User: The target is an ArnR1-like winged helix-turn-helix domain-containing protein from Candidatus Bathyarchaeota.

Target sequence: MTSNSIGMAKFNSHELQFALLKHEKNQIKGQRRGRLDIIAEILLFCEQQKTKTSIMYNTNLNYGQLKVHMDSLISQGLLVKKQNKYLTTDKGYRFLELFAQLNDLLDKY

Starting nanobody, numbered sequentially along the chain: QVQLQESGGGLVQAGGSLRLSCAVSGISVSINDMYWYRQAPGKQRELVAIIDLDGLIFYADSAKGRFTISRDNTKNTVYLQMDNLKPEDTAVYYCNADTGVGEYWGQGTQVTVSS

Predicted starting complex, target first:
Amino acid sequence: MTSNSIGMAKFNSHELQFALLKHEKNQIKGQRRGRLDIIAEILLFCEQQKTKTSIMYNTNLNYGQLKVHMDSLISQGLLVKKQNKYLTTDKGYRFLELFAQLNDLLDKY
Amino acid sequence: QVQLQESGGGLVQAGGSLRLSCAVSGISVSINDMYWYRQAPGKQRELVAIIDLDGLIFYADSAKGRFTISRDNTKNTVYLQMDNLKPEDTAVYYCNADTGVGEYWGQGTQVTVSS
């Protein structure tokens, strides 16, 4: 499958969806985060290449917790590692879209 | 052909200081994640400090405020300055490099802190 212009339009749409997801997530931040919430935080942060250390600080995870999540996301193809930096894949963006839709059904009144 | 060689360990009294060095060959410390770990007798190896390829630094709680990680790119060397040492800091200290495609370990240097 060749790259296509959908990627450019998709990025703009994803940024709006990600902002809405991040806003809703901040509204419930006073509670413990679920596993899917942590995944979404990592994938959203990694829309540009990030180091493991910066991800740890952005997600407020300890090193052991971060390693488990990162290894899982790479194994599942949601995140890719290149030269010790991490970037969200197209599959990762699909996860974020579905996660945003699920949260919209649950949190919208 | 990647080699990491720690040095600077030894016996020191509590409250003293040591500076550990990790001389690296085969890879550059400036573009890889560099770590210090330690392992006390009968305990699991634990993380002490990180300096990543972007220069971001992390310290484990046991090291915060007392230990300083740094690197010298011209000497291709990573350092761990250890101040106000305590007997519980007694361990073998290991340098570690993560290149993204491989992980490399030094042989370790013994640090012994007497009371």

Model: All structures and binding outcomes here come from computation, and none from measurement.

User: The binder's L56, in CDR2, packs against the target's T53 and S54. If the parent sequence, for now the starting nanobody, acquires L56->E, which way does binding move?

Model: Sharply downward, the prediction says. The variant has no reliable docked position, so its contacts are unknown. Burying a charged carboxylate where leucine lies against the target's helix is probably costly.

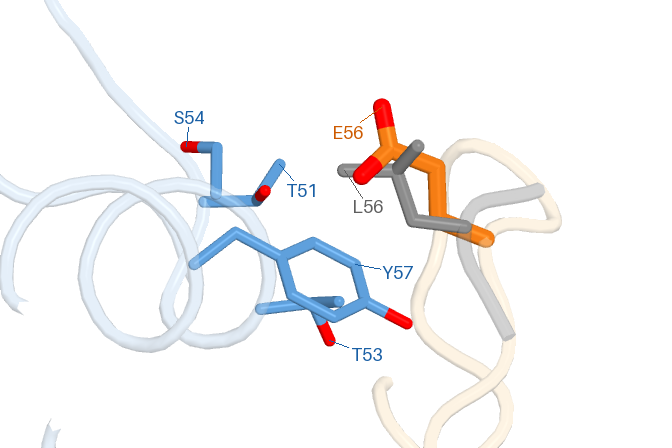
L56->E near target T51, T53, S54 and Y57, with the old side chain gray, the new one orange and target residues blue. Only one of the repeated predictions is pictured each time, with dashes for its possible hydrogen bonds; some don't hold up in repeat predictions, and the text doesn't count them.

User: The binder's S28, in CDR1, makes no consistent contact with the target. Would an S28->A variant beat the parent sequence?

Model: Probably not; they are predicted to be about even. Alanine also stays clear of the target, so losing the hydroxyl seems to matter little. The parent sequence keeps S28.

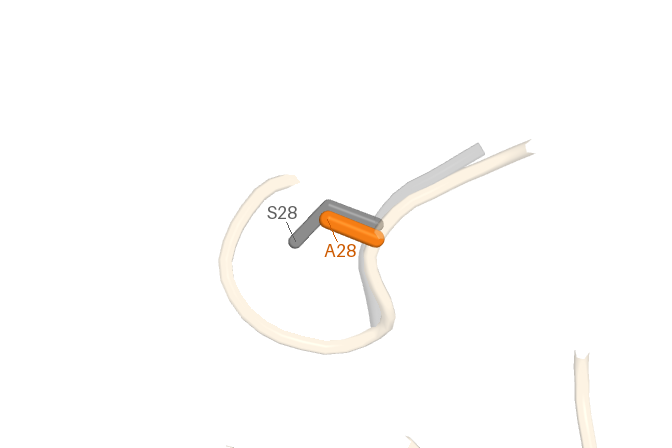
S28->A, with no target residue near enough to be drawn.

User: The binder's D33, in CDR1, rests against target N84, and its I50, in CDR2, against target Y63. Does combining D33->E with I50->F help or hurt?

Model: It hurts predicted binding badly, and no dependable pose emerges. Both side chains grow, so crowding is plausible, but either substitution could be responsible.

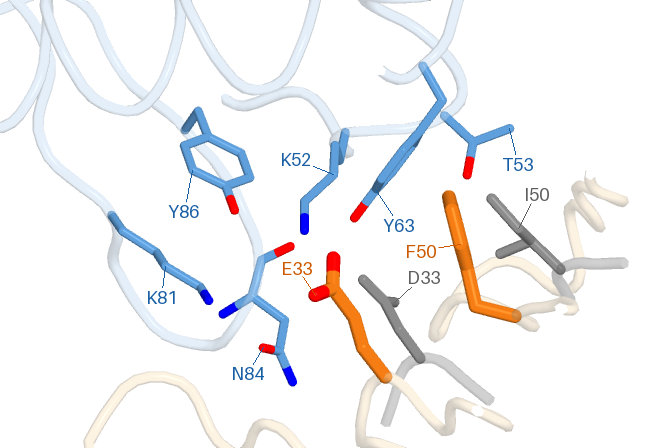
I50->F and D33->E, with target residues including Y63, K81 and N84.

User: The binder's F58, in CDR2, lies against target M56, while G100, in CDR3, makes a backbone hydrogen bond to target N84. Is it true that F58->V with G100->T would leave binding unaffected?

Model: No, binding is expected to drop. The model cannot place this variant with confidence. Valine may be too short to replace the ring against methionine, and branched threonine may strain the loop, but the two effects cannot be separated.

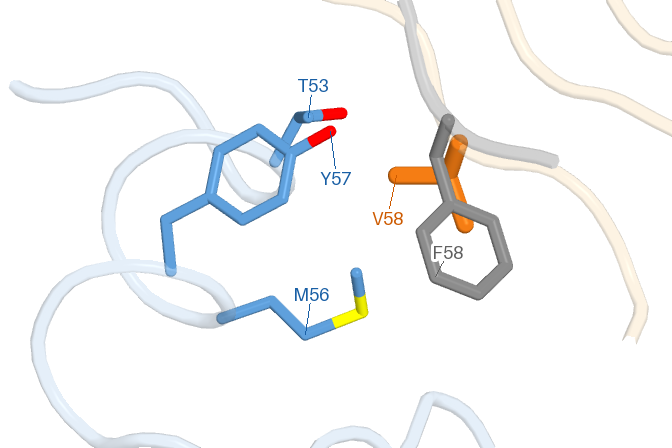
F58->V beside target T53, M56 and Y57.

User: The binder's L53, in CDR2, touches target T51, N84 and K85. What's the verdict on L53->P together with G100->R, at the glycine bonded to N84?

Model: Unfavourable, with weaker predicted binding and no settled pose. Proline restricts the backbone, and arginine brings bulk and positive charge toward a lysine-rich surface. Either might account for the loss.

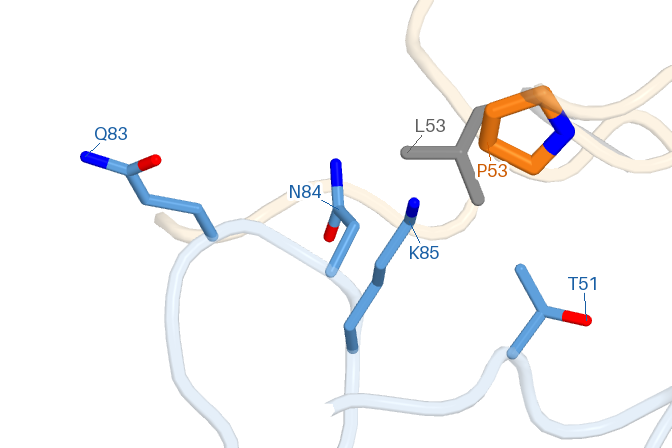
L53->P beside target T51, Q83, N84 and K85.

User: Suppose the parent sequence takes L56->F, replacing the leucine that sits on target T53 and S54. Which direction does binding go?

Model: Most likely far downward. No convincing complex is predicted. Phenylalanine is hydrophobic too, so the problem is probably shape, with a broad, rigid ring fitting poorly where leucine fits.

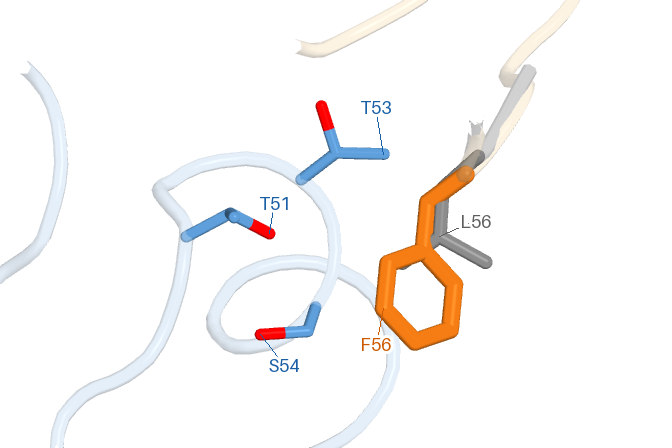
L56->F near target T51, T53 and S54.

User: Would a variant with L56->Q, at that same contact with target T53 and S54, outdo the parent sequence?

Model: Probably not; it is predicted to fall short. Glutamine still lies against both residues and adds hydrogen bonds to target T51 and the backbone of S54. Those bonds apparently fail to repay the cost of taking an amide out of water and losing leucine's nonpolar surface.

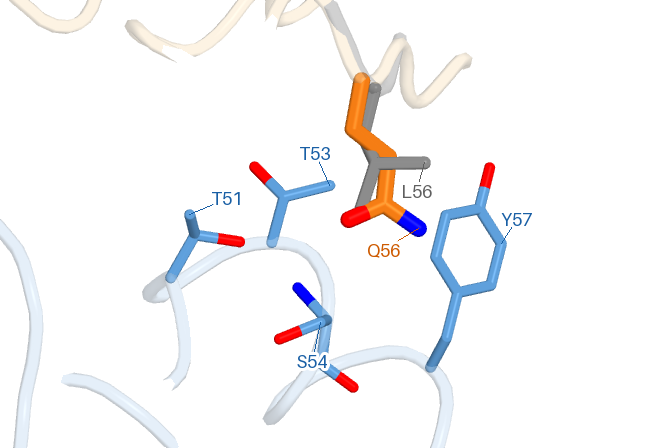
L56->Q among target T51, T53, S54 and Y57.

User: Does L53->A help or hurt, given that the binder's leucine reaches target T51, N84 and K85?

Model: It hurts, according to the prediction. Alanine only grazes N84 and loses the other two contacts. A lone methyl group seems too little to cover this patch.

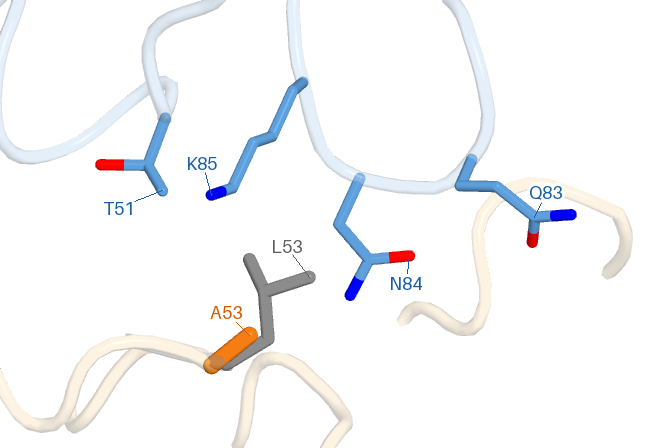
L53->A with target T51, Q83, N84 and K85.

User: Is it true that L56->V, shortening the side chain that meets target T53 and S54, would make no difference?

Model: No, modelled binding falls. Valine keeps T53 and touches target Y57, but gives up S54. It is nonpolar like leucine, yet its shorter reach and branching next to the backbone probably make a poorer fit.

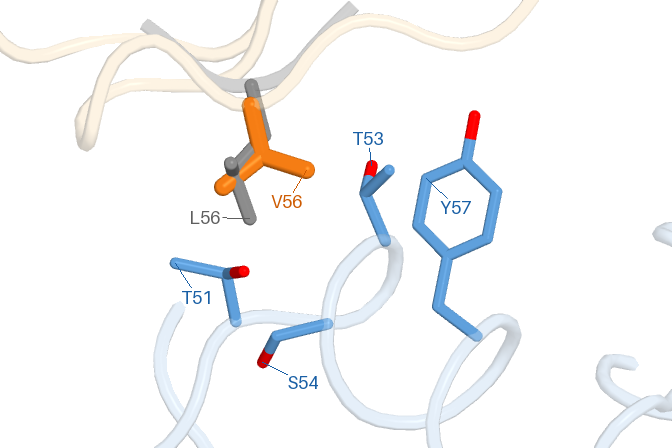
L56->V with target T51, T53, S54 and Y57.

User: The binder's D54, in CDR2, touches target T51 and forms a salt bridge with K85. What's the verdict on D54->T plus L56->K, at the T53 and S54 contact?

Model: Strongly unfavourable in the prediction, with no trustworthy pose. Threonine cannot form that salt bridge, and lysine puts a charge at a position that seems to prefer hydrocarbon. The pair does not reveal how much D54 matters alone.

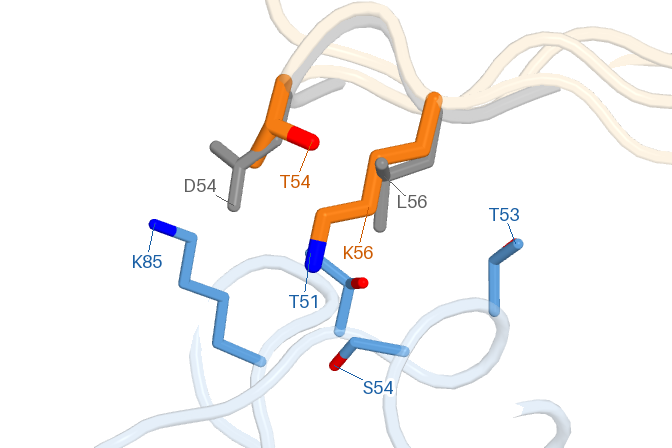
L56->K and D54->T, laid onto the earlier design's pose, with target T51, T53, S54 and K85.

User: If the parent sequence acquires only F58->I, replacing the ring against target M56, where does binding head?

Model: Steeply downward, most likely. The variant finds no reliable placement. Since this substitution comes alone, it suggests that hydrophobicity is not enough at 58, and that the flat aromatic face suits the methionine.

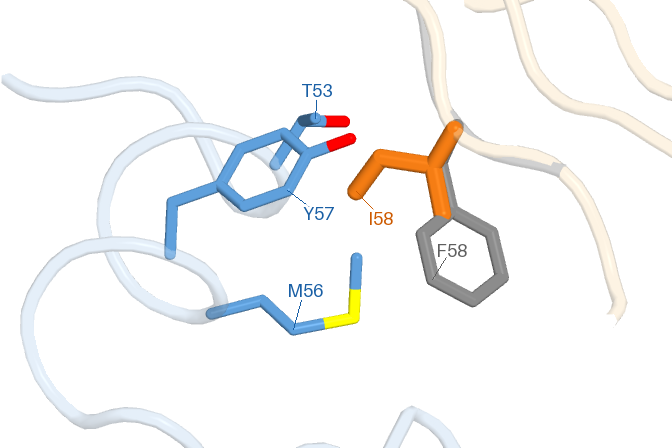
F58->I, laid onto the earlier design's pose, with target T53, M56 and Y57.

User: The binder's G100 bonds to target N84 through its backbone. Assuming a G100->A variant were built, would it beat the parent sequence?

Model: Most likely, yes. Predicted binding improves, and this becomes the parent sequence. Alanine keeps the backbone bond. The binder's I31 backbone and N32 gain hydrogen bonds to N84, and its T99 backbone gains one to target K81, while D33 and D98 lose their contacts with N84. Alanine is less flexible than glycine, so it may steady CDR3 in a useful shape while adding little bulk.

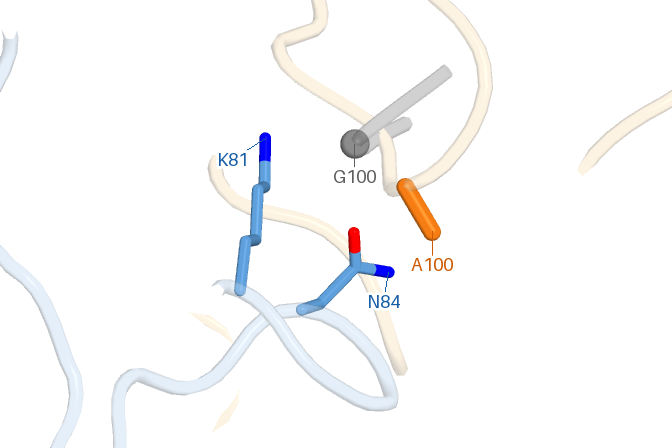
G100->A beside target K81 and N84.

User: The binder's F58 now rests on target M56 and Y57, and A100 holds the backbone bond to N84. Does F58->D with A100->D help or hurt?

Model: It hurts a great deal in the model, which yields no credible pose. Replacing the ring with a small charged group could be enough, given the result for F58->I, so this says little about aspartate at 100.

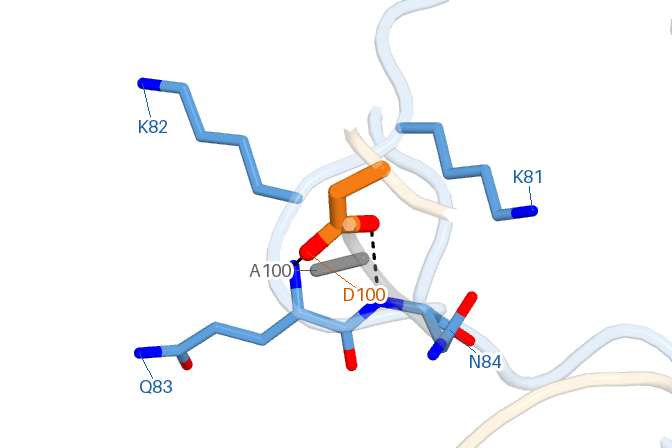
A100->D near target K81, K82, Q83 and N84.

User: The binder's Y35, in CDR1, packs against target Y63, and L53 currently touches target T51 and K85. Is it true that Y35->L with L53->V would leave binding as it is?

Model: No, binding is predicted to rise, and both substitutions join the parent sequence. L35 still meets Y63, while V53 only brushes T51, N84 and K85. Elsewhere, the binder's E103 gains a salt bridge with target K67, D52 hydrogen-bonds to T53, and the D98 backbone regains N84, though I31 and N32 lose their bonds to it. The smaller side chains may let the nanobody settle differently, but neither can be credited alone.

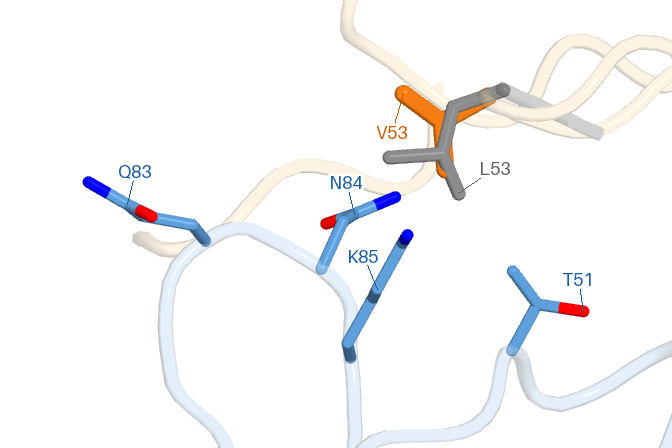
L53->V with target T51, Q83, N84 and K85.

User: In this parent sequence, L56 contacts target T53, S54 and Y57. What's the verdict on L56->Y?

Model: Very unfavourable, with much weaker computed binding. Tyrosine stays against T53 and S54 but loses Y57. That one contact hardly explains so large a drop, though the result echoes phenylalanine and suggests that rings fit poorly here.

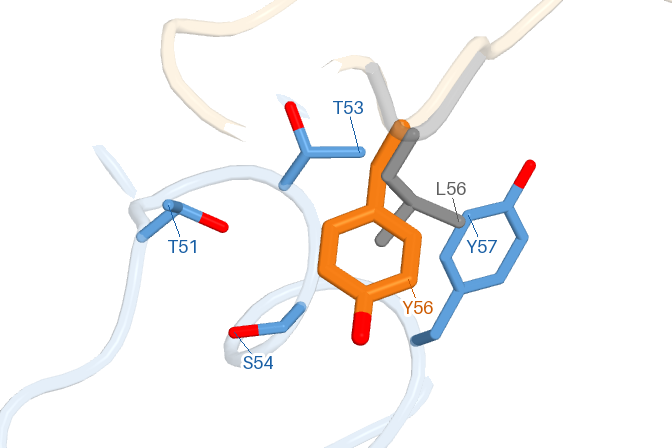
L56->Y among target T51, T53, S54 and Y57.

User: The binder's L56 covers target T53, S54 and Y57, and F58 covers M56 and Y57. With L56->K and F58->P together, which way would binding move?

Model: A long way down, by the prediction. Lysine makes only glancing contact with T53 and S54. Proline touches T53, M56 and Y57, and the binder's I50 picks up T53, but the backbone hydrogen bond from its I57 to target Y57 disappears. Proline may distort this stretch, although lysine could contribute as much to the loss.

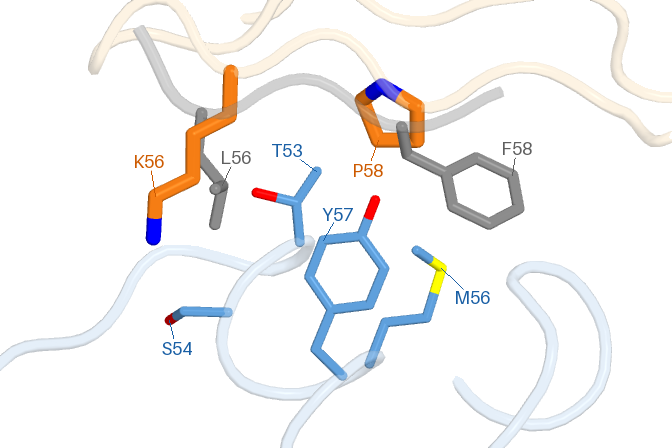
F58->P and L56->K with target T53, S54, M56 and Y57.

User: Would L56->K paired with F58->A, replacing the same two side chains along target T53, S54, M56 and Y57, beat the parent sequence?

Model: Probably not; it is expected to fall far short. Lysine retains only T53, and alanine scarcely reaches T53 and M56. Neither side chain touches Y57, so lost packing along the helix is the likely cause, with each substitution's share unknown.

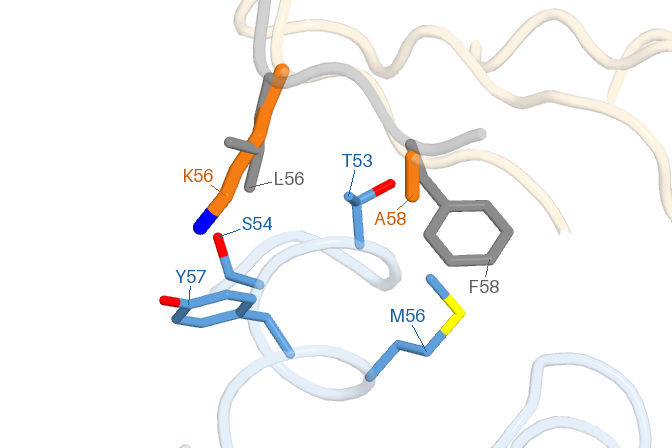
L56->K and F58->A with target T53, S54, M56 and Y57.

User: Which design comes out best overall?

Model: The one carrying Y35->L, L53->V and G100->A. It is predicted to bind far better than the starting nanobody, with moderate confidence in the modelled interface.

Final sequence: QVQLQESGGGLVQAGGSLRLSCAVSGISVSINDMLWYRQAPGKQRELVAIIDVDGLIFYADSAKGRFTISRDNTKNTVYLQMDNLKPEDTAVYYCNADTAVGEYWGQGTQVTVSS

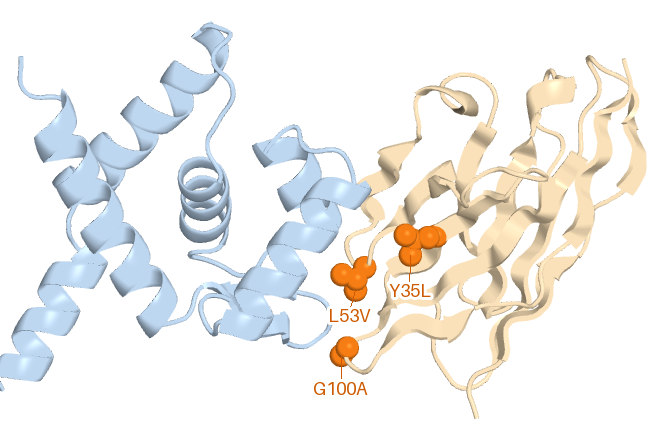
The whole final complex, with the target pale blue, the binder pale orange and side chains that differ from the start as orange spheres.

User: What does this target want from a binder?

Model: The predictions favor close packing by CDR2 along the target's helix from T53 to Y57. Binder position 56 does best with leucine, ahead of the shorter, polar, charged and aromatic replacements tried. Position 58 does best with phenylalanine against M56 and Y57, and the I57 backbone between them bonds to Y57. Nearby, the binder's L35, L47 and I50 form a nonpolar patch against target Y63.

Around that packing, the modelled interface uses acidic side chains. The binder's D52 hydrogen-bonds to target T51 and T53, and D33 to N84. D54 pairs with target K85, D98 with K52 and K81, and E103 with K67, though none of these is tested alone. CDR3 also holds target K81 and N84 through its backbone, with alanine favored over glycine at 100. At binder position 53, valine works alongside L35, whereas alanine alone is predicted to weaken binding.

The predictions argue against charges or rings at 56, against giving up the ring at 58, and against trading a well-fitting leucine for extra hydrogen bonds.